A nanobody against a RelE/ParE family toxin

The nanobody covered a mostly helical face of a type II toxin-antitoxin system RelE/ParE family toxin from Agarilytica rhodophyticola, along with a short neighboring strand. This surface mixed aromatic and aliphatic side chains with several acidic ones.

Target sequence: MYKLRPLALQDTDNIYLYSVSEFGAVVGEKYYNDIFDAFELLSTRPELGKNHQAAANLKSFPCRSHVIFYRIVAGGIVVSRVLHKSMDVERHI

Starting nanobody: QVQLVESGGGSVQAGGSLRLSCAASGKDSYPSQYGWFRQAPGKEREGVAALIRVDGKTYYADSVKGRFTVSLDNAKNTVYLQMNSLKPEDTALYYCAAGNRILTNPFNPKLYAYWGQGTQVTVSA

Structure prediction before any mutation:
């Protein structure tokens, strides 16, 4: 299973709104759904991400033009952020 | 897991109104999309209305456009279906559904992961 922290939920909402605005509903829906498919994958295979130096026990996993930042917990993962590849991670973690 | 509980069903005369409620609760209780479905005896379950949480976009079946309104109260995590100008052909068991994906076909019931138990609506002539 997976849980989204409040900022991660806001990140996914903003990704949807931006993608629909810039590329239309079909592209935006697929982009959004691909991110949630990645959450399901990581909830069952949490070792797929790389360790990240920004914080202890933080892992990262690329998806499209974004990076999913998460921690492993009992029974799954907690998603901390979903940030664009171009963002400064230390300012947003 | 999202838990969905419908309420507000009942009996009403043609031309009347009812408001259905669907309270969503449980861990990860922020579904991306909600749907209202109905099933009359001997018929397949059909989509009635849908709502995307993120932008509030709504969808309606042609048979209910202008009579039914779907809405979301984010603070209560509750979806409503306001049904006006009810007709006998609206008689059915009404289900709330939710999913964590945004669906290109909002009325395909196989794409919704969570379902309520249903609430009966009966419209007499």

Every structure and every effect on binding described here was computed, not measured. Residues were numbered sequentially along each chain, not by an antibody scheme. Each candidate was compared with the parent sequence, the best design up to that point, and carried paired replacements whose separate effects could not be isolated.

The first candidate was Ser32Phe/Ile102Ser. In CDR1, Ser32 had hydrogen-bonded to target Tyr32, while Ile102 in CDR3 lay against target Tyr16, Glu29 and Tyr32. Predicted affinity fell sharply. Phe32 reached both tyrosines, but Ser102 left them, suggesting that the new ring could not make up for the lost nonpolar contact and side-chain hydrogen bond.

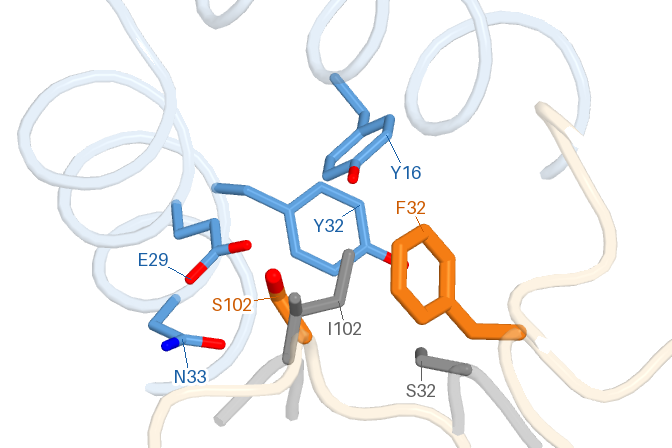
Ile102Ser/Ser32Phe near target Tyr16, Glu29, Tyr32 and Asn33, with old side chains gray, new ones orange and target residues blue. The close-ups each come from a single predicted structure, whose polar contacts are dashed; the description keeps to bonds found in a majority of the models.

Asp28Thr/Ile102Thr changed the same isoleucine and a CDR1 aspartate that rested on target Lys3. Predicted binding was much weaker. Thr28 had no lasting contact, and Thr102 kept target Tyr16 but lost Tyr32. Threonine is branched like isoleucine, but was perhaps too small and polar to bridge the rings.

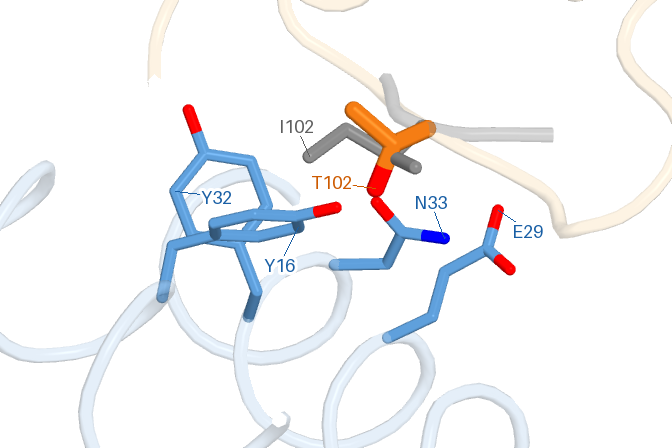
Ile102Thr beside target Tyr16, Glu29, Tyr32 and Asn33.

Thr104Ile/Leu111Asn altered CDR3, where Thr104 had grazed target Glu29 and Leu111 had no steady contact. Predicted affinity rose, and this became the parent sequence. Neither new side chain added a contact, but binder Arg101 gained hydrogen bonds to target Asn33 and the Ile102 backbone bonded to target Tyr32, while binder Ser32 let go of that tyrosine. The benefit may have come indirectly, through how the loop sat.

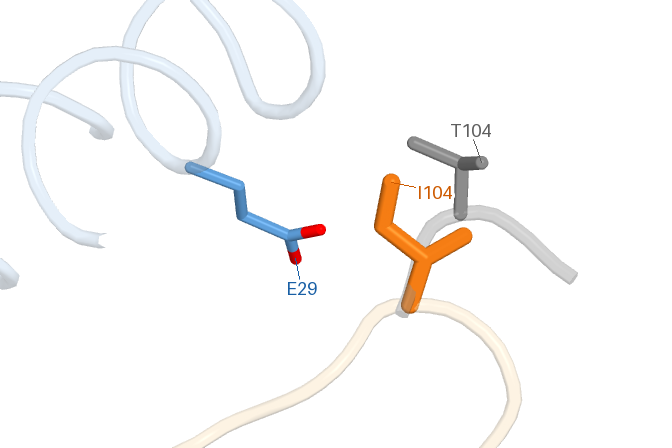
Thr104Ile beside target Glu29.

In Ile52Asn/Asn100Tyr, the original residues had only brushed the target, CDR2's Ile52 at Tyr16 and CDR3's Asn100 at Tyr32 and Phe36. Predicted affinity decreased greatly. Tyr100 reached target Leu9, but binder Val54 lost target Tyr16 and the Ile102 backbone lost its bond to target Asn33. The added bulk may have displaced more useful contacts.

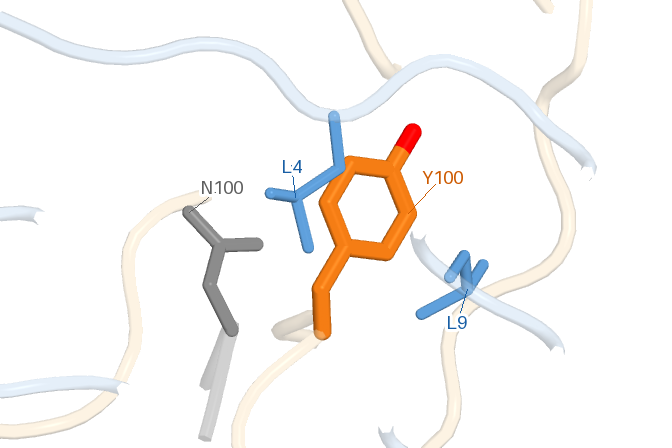
Asn100Tyr near target Leu4 and Leu9.

Next came Arg101Ser/Ile102Leu. Arg101 had formed a salt bridge with target Asp37, bonded to Asn33 and leaned on Phe36, while Ile102 sat against the two tyrosines. The candidate was predicted to bind far more weakly and could not be placed reliably. Serine lacks arginine's reach and charge, a plausible contributor.

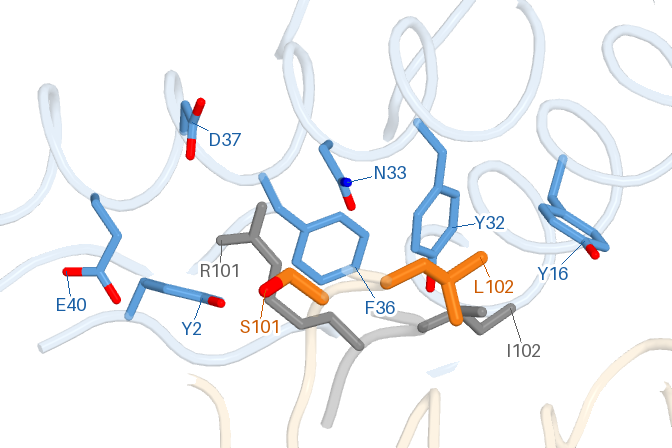
Ile102Leu/Arg101Ser with target Tyr16, Tyr32, Asn33, Phe36 and Asp37.

Arg53Tyr/Ile102Pro replaced the CDR2 arginine paired with target Asp13 and the isoleucine whose backbone bonded to target Tyr32 and Asn33. Predicted affinity dropped steeply, and the binding position was uncertain. Tyrosine cannot form a salt bridge and proline has no backbone NH to donate, so either could have been responsible.

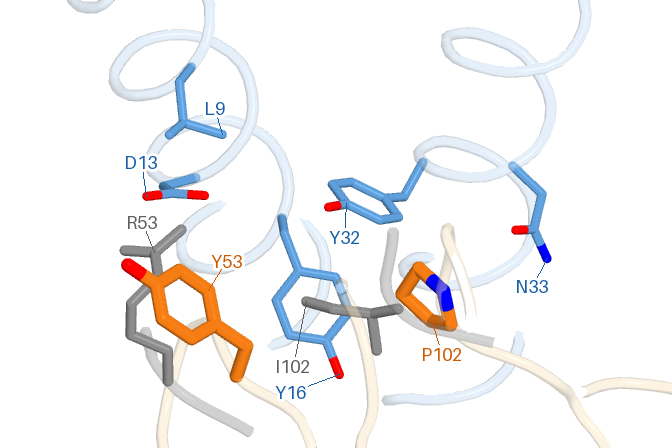
Ile102Pro/Arg53Tyr with target Asp13, Tyr16, Tyr32 and Asn33.

Ile102Leu/Leu103Thr changed the residue against the tyrosines and its CDR3 neighbor, which had skimmed target Asn33. Predicted binding was far weaker. The nanobody shifted, with Leu102 meeting target Asp13 and Tyr16 and Thr103 bonding to Tyr16 and Glu29. Binder Arg101 lost its salt bridge to target Asp37, a loss the new bonds apparently did not offset.

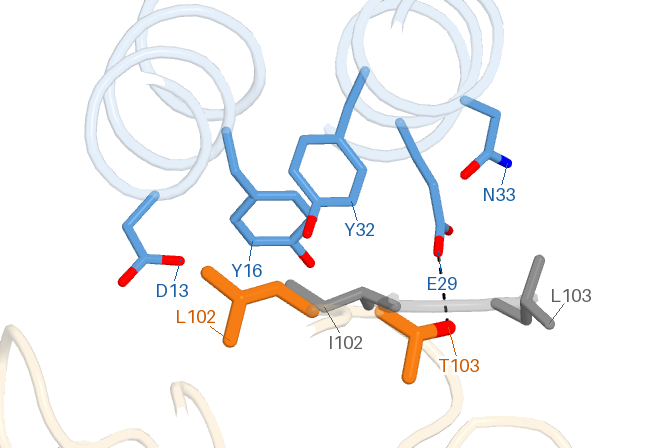
Ile102Leu/Leu103Thr with target Asp13, Tyr16, Glu29, Tyr32 and Asn33.

Ile52Phe/Ile102Asn replaced two isoleucines near target Tyr16, the first in slight contact and the second firmly against it. Predicted affinity fell a long way. Phe52 met both target tyrosines, but Asn102 left Tyr16 and binder Arg101 lost its bonds to target Asn33. Covering the rings from CDR2 seemed a poor substitute for isoleucine in CDR3.

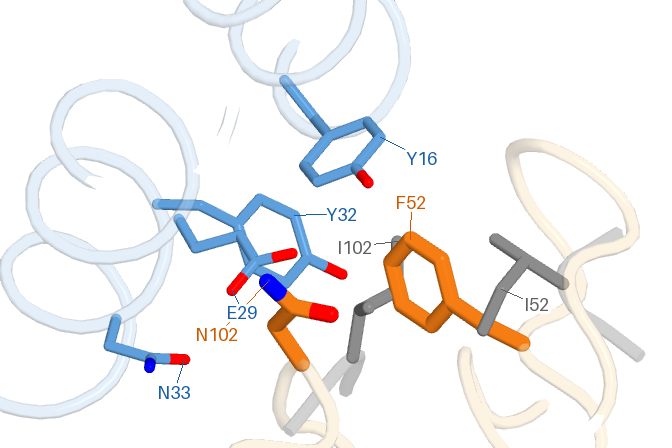
Ile102Asn/Ile52Phe with target Tyr16, Glu29, Tyr32 and Asn33.

Ser32Ala/Arg53Gly trimmed a serine that lightly touched target Leu9 and Tyr32 and the arginine paired with target Asp13. The candidate was predicted to bind much more weakly. Ala32 still grazed Tyr32, whereas Gly53 held no contact, making the missing salt bridge the likelier cause.

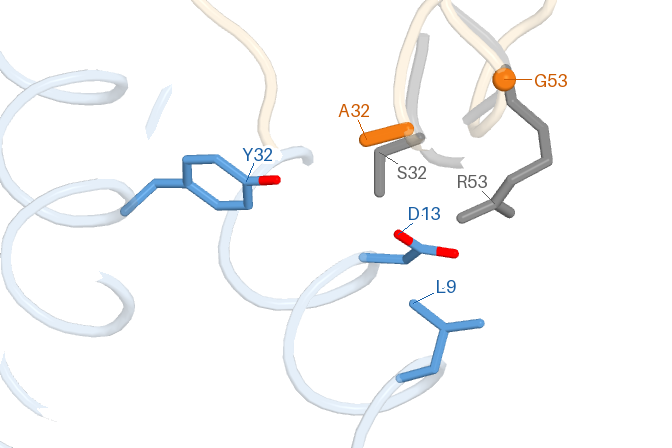
Ser32Ala/Arg53Gly near target Leu9, Asp13 and Tyr32.

Asp28Asn/Asp55Ser neutralized two marginal contacts, Asp28 at target Lys3 and CDR2's Asp55 at target Tyr16 and Leu17. Predicted affinity decreased sharply. Asn28 stayed peripheral and Ser55 settled on Tyr16. The Arg101 bonds to target Asn33 and the Ile102 bond to target Tyr32 disappeared, though these changes did not clearly explain so large a drop.

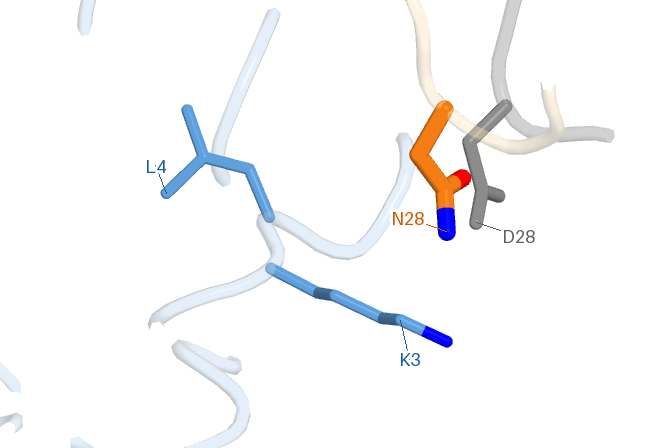
Asp28Asn beside target Lys3 and Leu4.

Leu103Tyr/Asn105Leu returned to CDR3, where Leu103 had just reached target Asn33 and Asn105 had no lasting contact. Predicted binding was stronger, and both replacements entered the parent sequence. Tyr103 only brushed target Glu29 and Asn33, and Leu105 stayed clear. However, binder Ile104 now met target Ala25 and Val26, and Arg101 lay against target Tyr32, suggesting a better-seated loop.

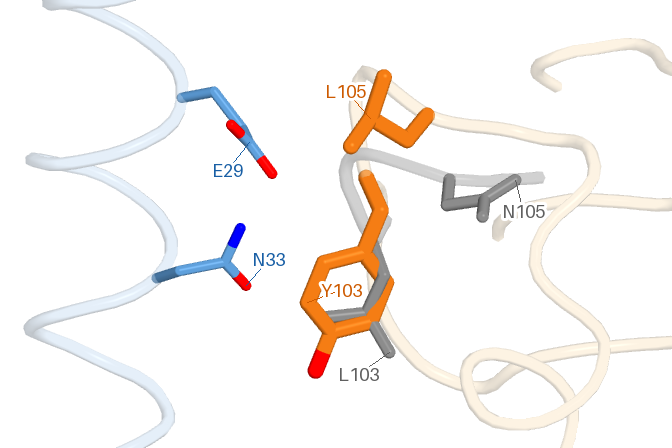
Leu103Tyr/Asn105Leu near target Glu29 and Asn33.

Ser32Leu/Arg101Gly enlarged the serine near target Leu9 and Tyr32 and removed the side chain spanning target Tyr32, Asn33, Phe36 and Asp37. Predicted affinity fell steeply, with no dependable binding geometry. Glycine could supply none of those side-chain interactions, and leucine may also have crowded the interface.

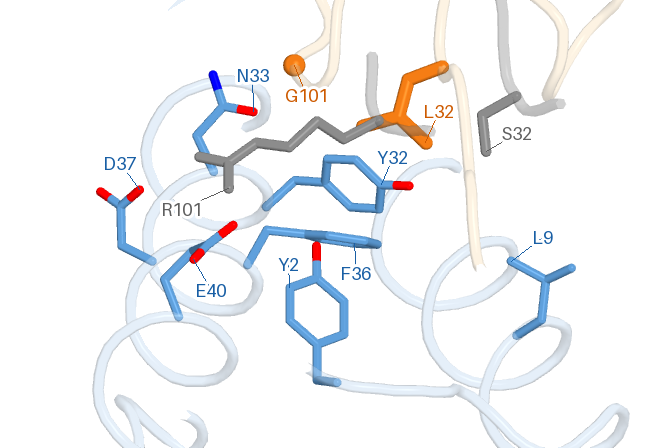
Arg101Gly/Ser32Leu with target Leu9, Tyr32, Asn33, Phe36 and Asp37.

Arg101Phe/Ile102Phe put rings in place of the Asp37 partner and the isoleucine against the target tyrosines. Predicted binding was much weaker. Both rings made contact, Phe101 with target Asn33, Phe36 and Asp37, and Phe102 with Tyr16, Glu29 and Tyr32. A nonpolar ring beside a carboxylate was probably a poor trade for a salt bridge.

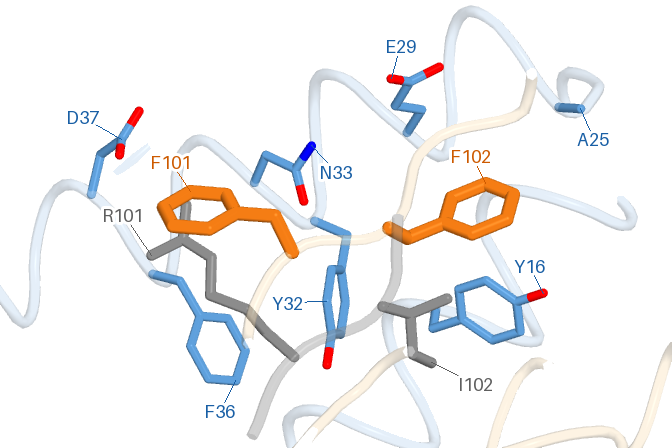
Ile102Phe/Arg101Phe with target Tyr16, Glu29, Tyr32, Asn33, Phe36 and Asp37.

Ile52Arg/Arg101Gly added an arginine where isoleucine had grazed target Tyr16 and removed the one paired with target Asp37. Predicted affinity decreased greatly, and no reliable arrangement emerged. The binder's net charge was unchanged, suggesting that the location of the charge mattered.

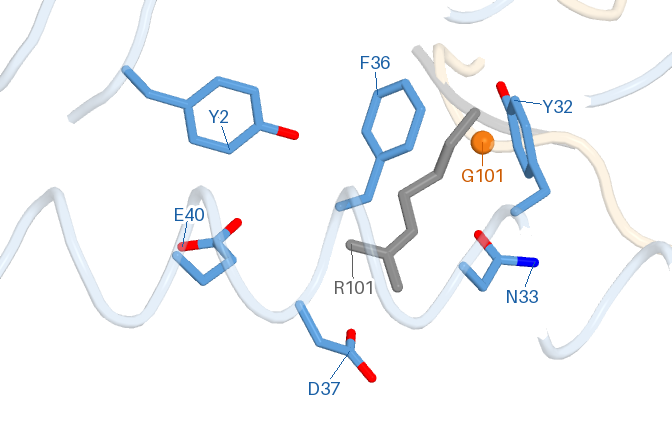
Arg101Gly laid onto the parent sequence's pose, near target Tyr32, Asn33, Phe36 and Asp37.

Asp28Pro/Arg101Asn changed the light contact with target Lys3 and that same salt-bridging arginine. The candidate was predicted to bind more weakly. Pro28 rested on Lys3, while Asn101 touched target Asn33 and hydrogen-bonded to Asp37. Keeping a polar link to Asp37 may explain why the decline was milder than with other Arg101 replacements.

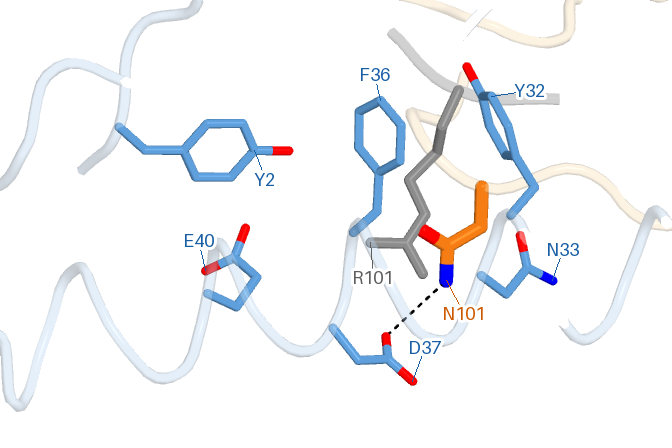
Arg101Asn with target Tyr32, Asn33, Phe36 and Asp37.

Tyr30Trp/Val54Leu enlarged CDR1's Tyr30, which lay on target Leu9, and CDR2's Val54, which sat against target Asp13, Tyr16 and Leu17. Predicted affinity fell. Trp30 kept Leu9, but Leu54 lost Tyr16, hinting that compact valine fitted this patch better.

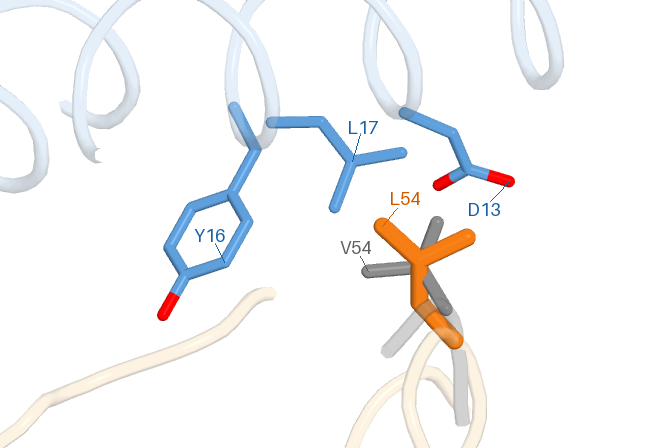
Val54Leu with target Asp13, Tyr16 and Leu17.

Asp28Asn/Ile104Thr changed the aspartate skimming target Lys3 and the isoleucine against target Ala25, Val26 and Glu29. Predicted affinity increased, giving a new parent sequence. Thr104 kept Ala25 and the backbone bond to Glu29 and added a side-chain bond to it, as suits a hydroxyl beside a carboxylate. Asn28 settled on Lys3, and binder Tyr30 gained contacts along the target strand at Tyr2, Lys3 and Leu4. These gains apparently outweighed the hydrogen bonds lost by Arg101 and Ile102. Asp28Asn had fared poorly alongside Asp55Ser, and position 104 had now reverted, so context probably mattered at both sites.

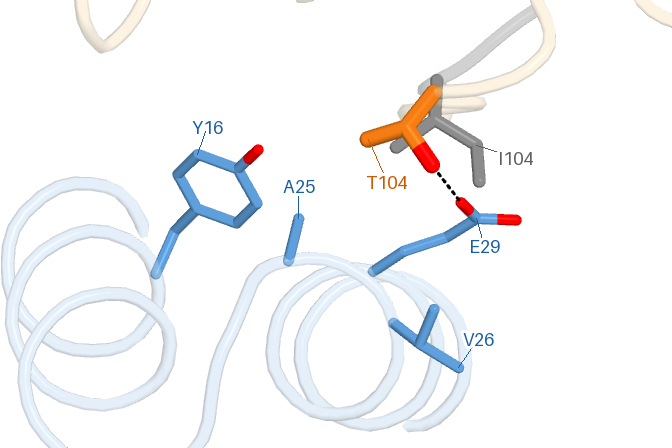
Ile104Thr with target Tyr16, Ala25, Val26 and Glu29.

Arg53Thr/Ile102Val shortened the partner of target Asp13 and the isoleucine against target Tyr16 and Tyr32. Predicted binding was far weaker, and the nanobody's placement was unresolved. Valine was a conservative change, but its effect could not be separated from removal of the salt bridge.

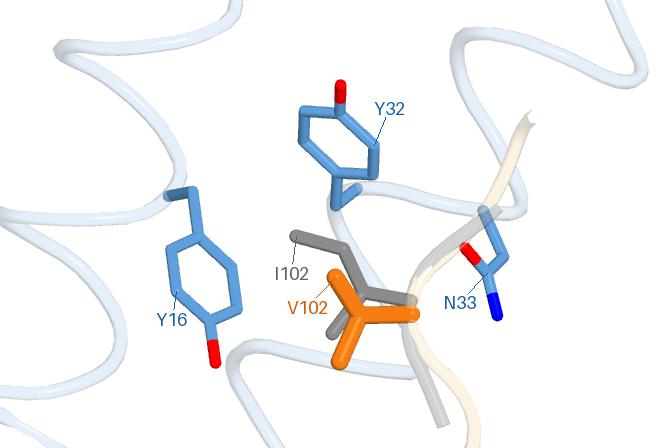
Ile102Val laid onto the parent sequence's pose, near target Tyr16, Tyr32 and Asn33.

Val54Thr/Asp55Glu altered the valine against target Asp13, Tyr16 and Leu17 and the aspartate brushing the latter two. Predicted affinity fell sharply. Glu55 reached Tyr16, but Thr54 kept only Asp13. Swapping a methyl for a hydroxyl probably suited this largely nonpolar patch badly.

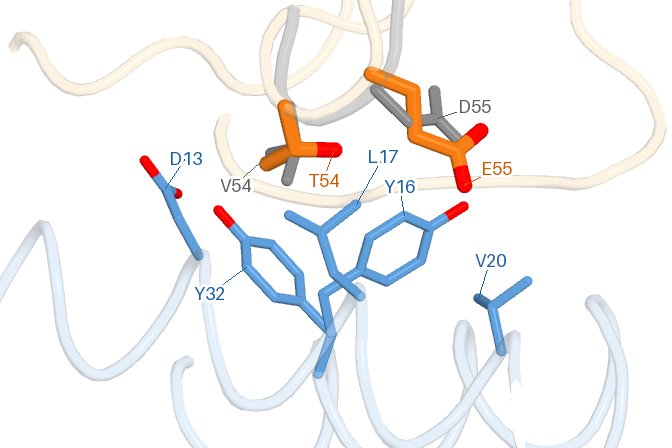
Val54Thr/Asp55Glu with target Asp13, Tyr16, Leu17, Val20 and Tyr32.

The best design was the Asp28Asn/Ile104Thr candidate, which differed from the start by Asp28Asn/Leu103Tyr/Asn105Leu/Leu111Asn. It was predicted to bind much more tightly than the starting nanobody, with a confidently modelled interface.

Final nanobody: QVQLVESGGGSVQAGGSLRLSCAASGKNSYPSQYGWFRQAPGKEREGVAALIRVDGKTYYADSVKGRFTVSLDNAKNTVYLQMNSLKPEDTALYYCAAGNRIYTLPFNPKNYAYWGQGTQVTVSA

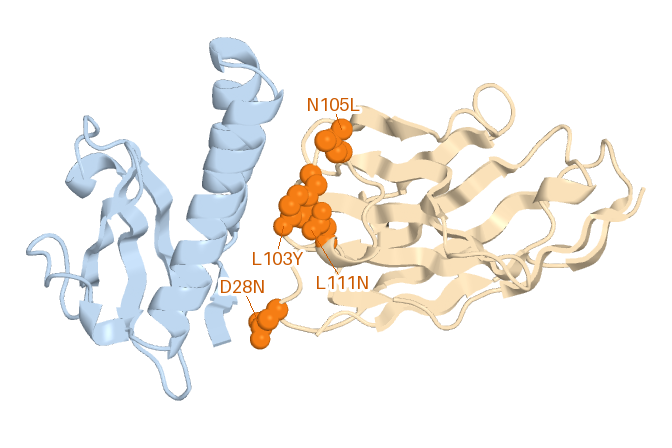
The final complex, with the target pale blue, the binder pale orange and side chains that differ from the start as orange spheres.

Overall, the predictions favored long, positive side chains at binder positions 53 and 101, opposite target Asp13 and Asp37. They favored branched nonpolar residues on the aromatic patch, with Ile102 against target Tyr16 and Tyr32 and Val54 against Tyr16 and Leu17. Around this core, the preferred design had Tyr30 and Asn28 along the target strand, a small Ser32 bonded to target Tyr32, and Thr104 bonded to target Glu29. Predicted gains came from changes at the rim and in CDR3 residues with little direct contact. Although the edits were always paired, the predictions consistently argued against removing either arginine, changing the shape or polarity of Ile102 or Val54, or adding bulk at binder positions 32 and 52.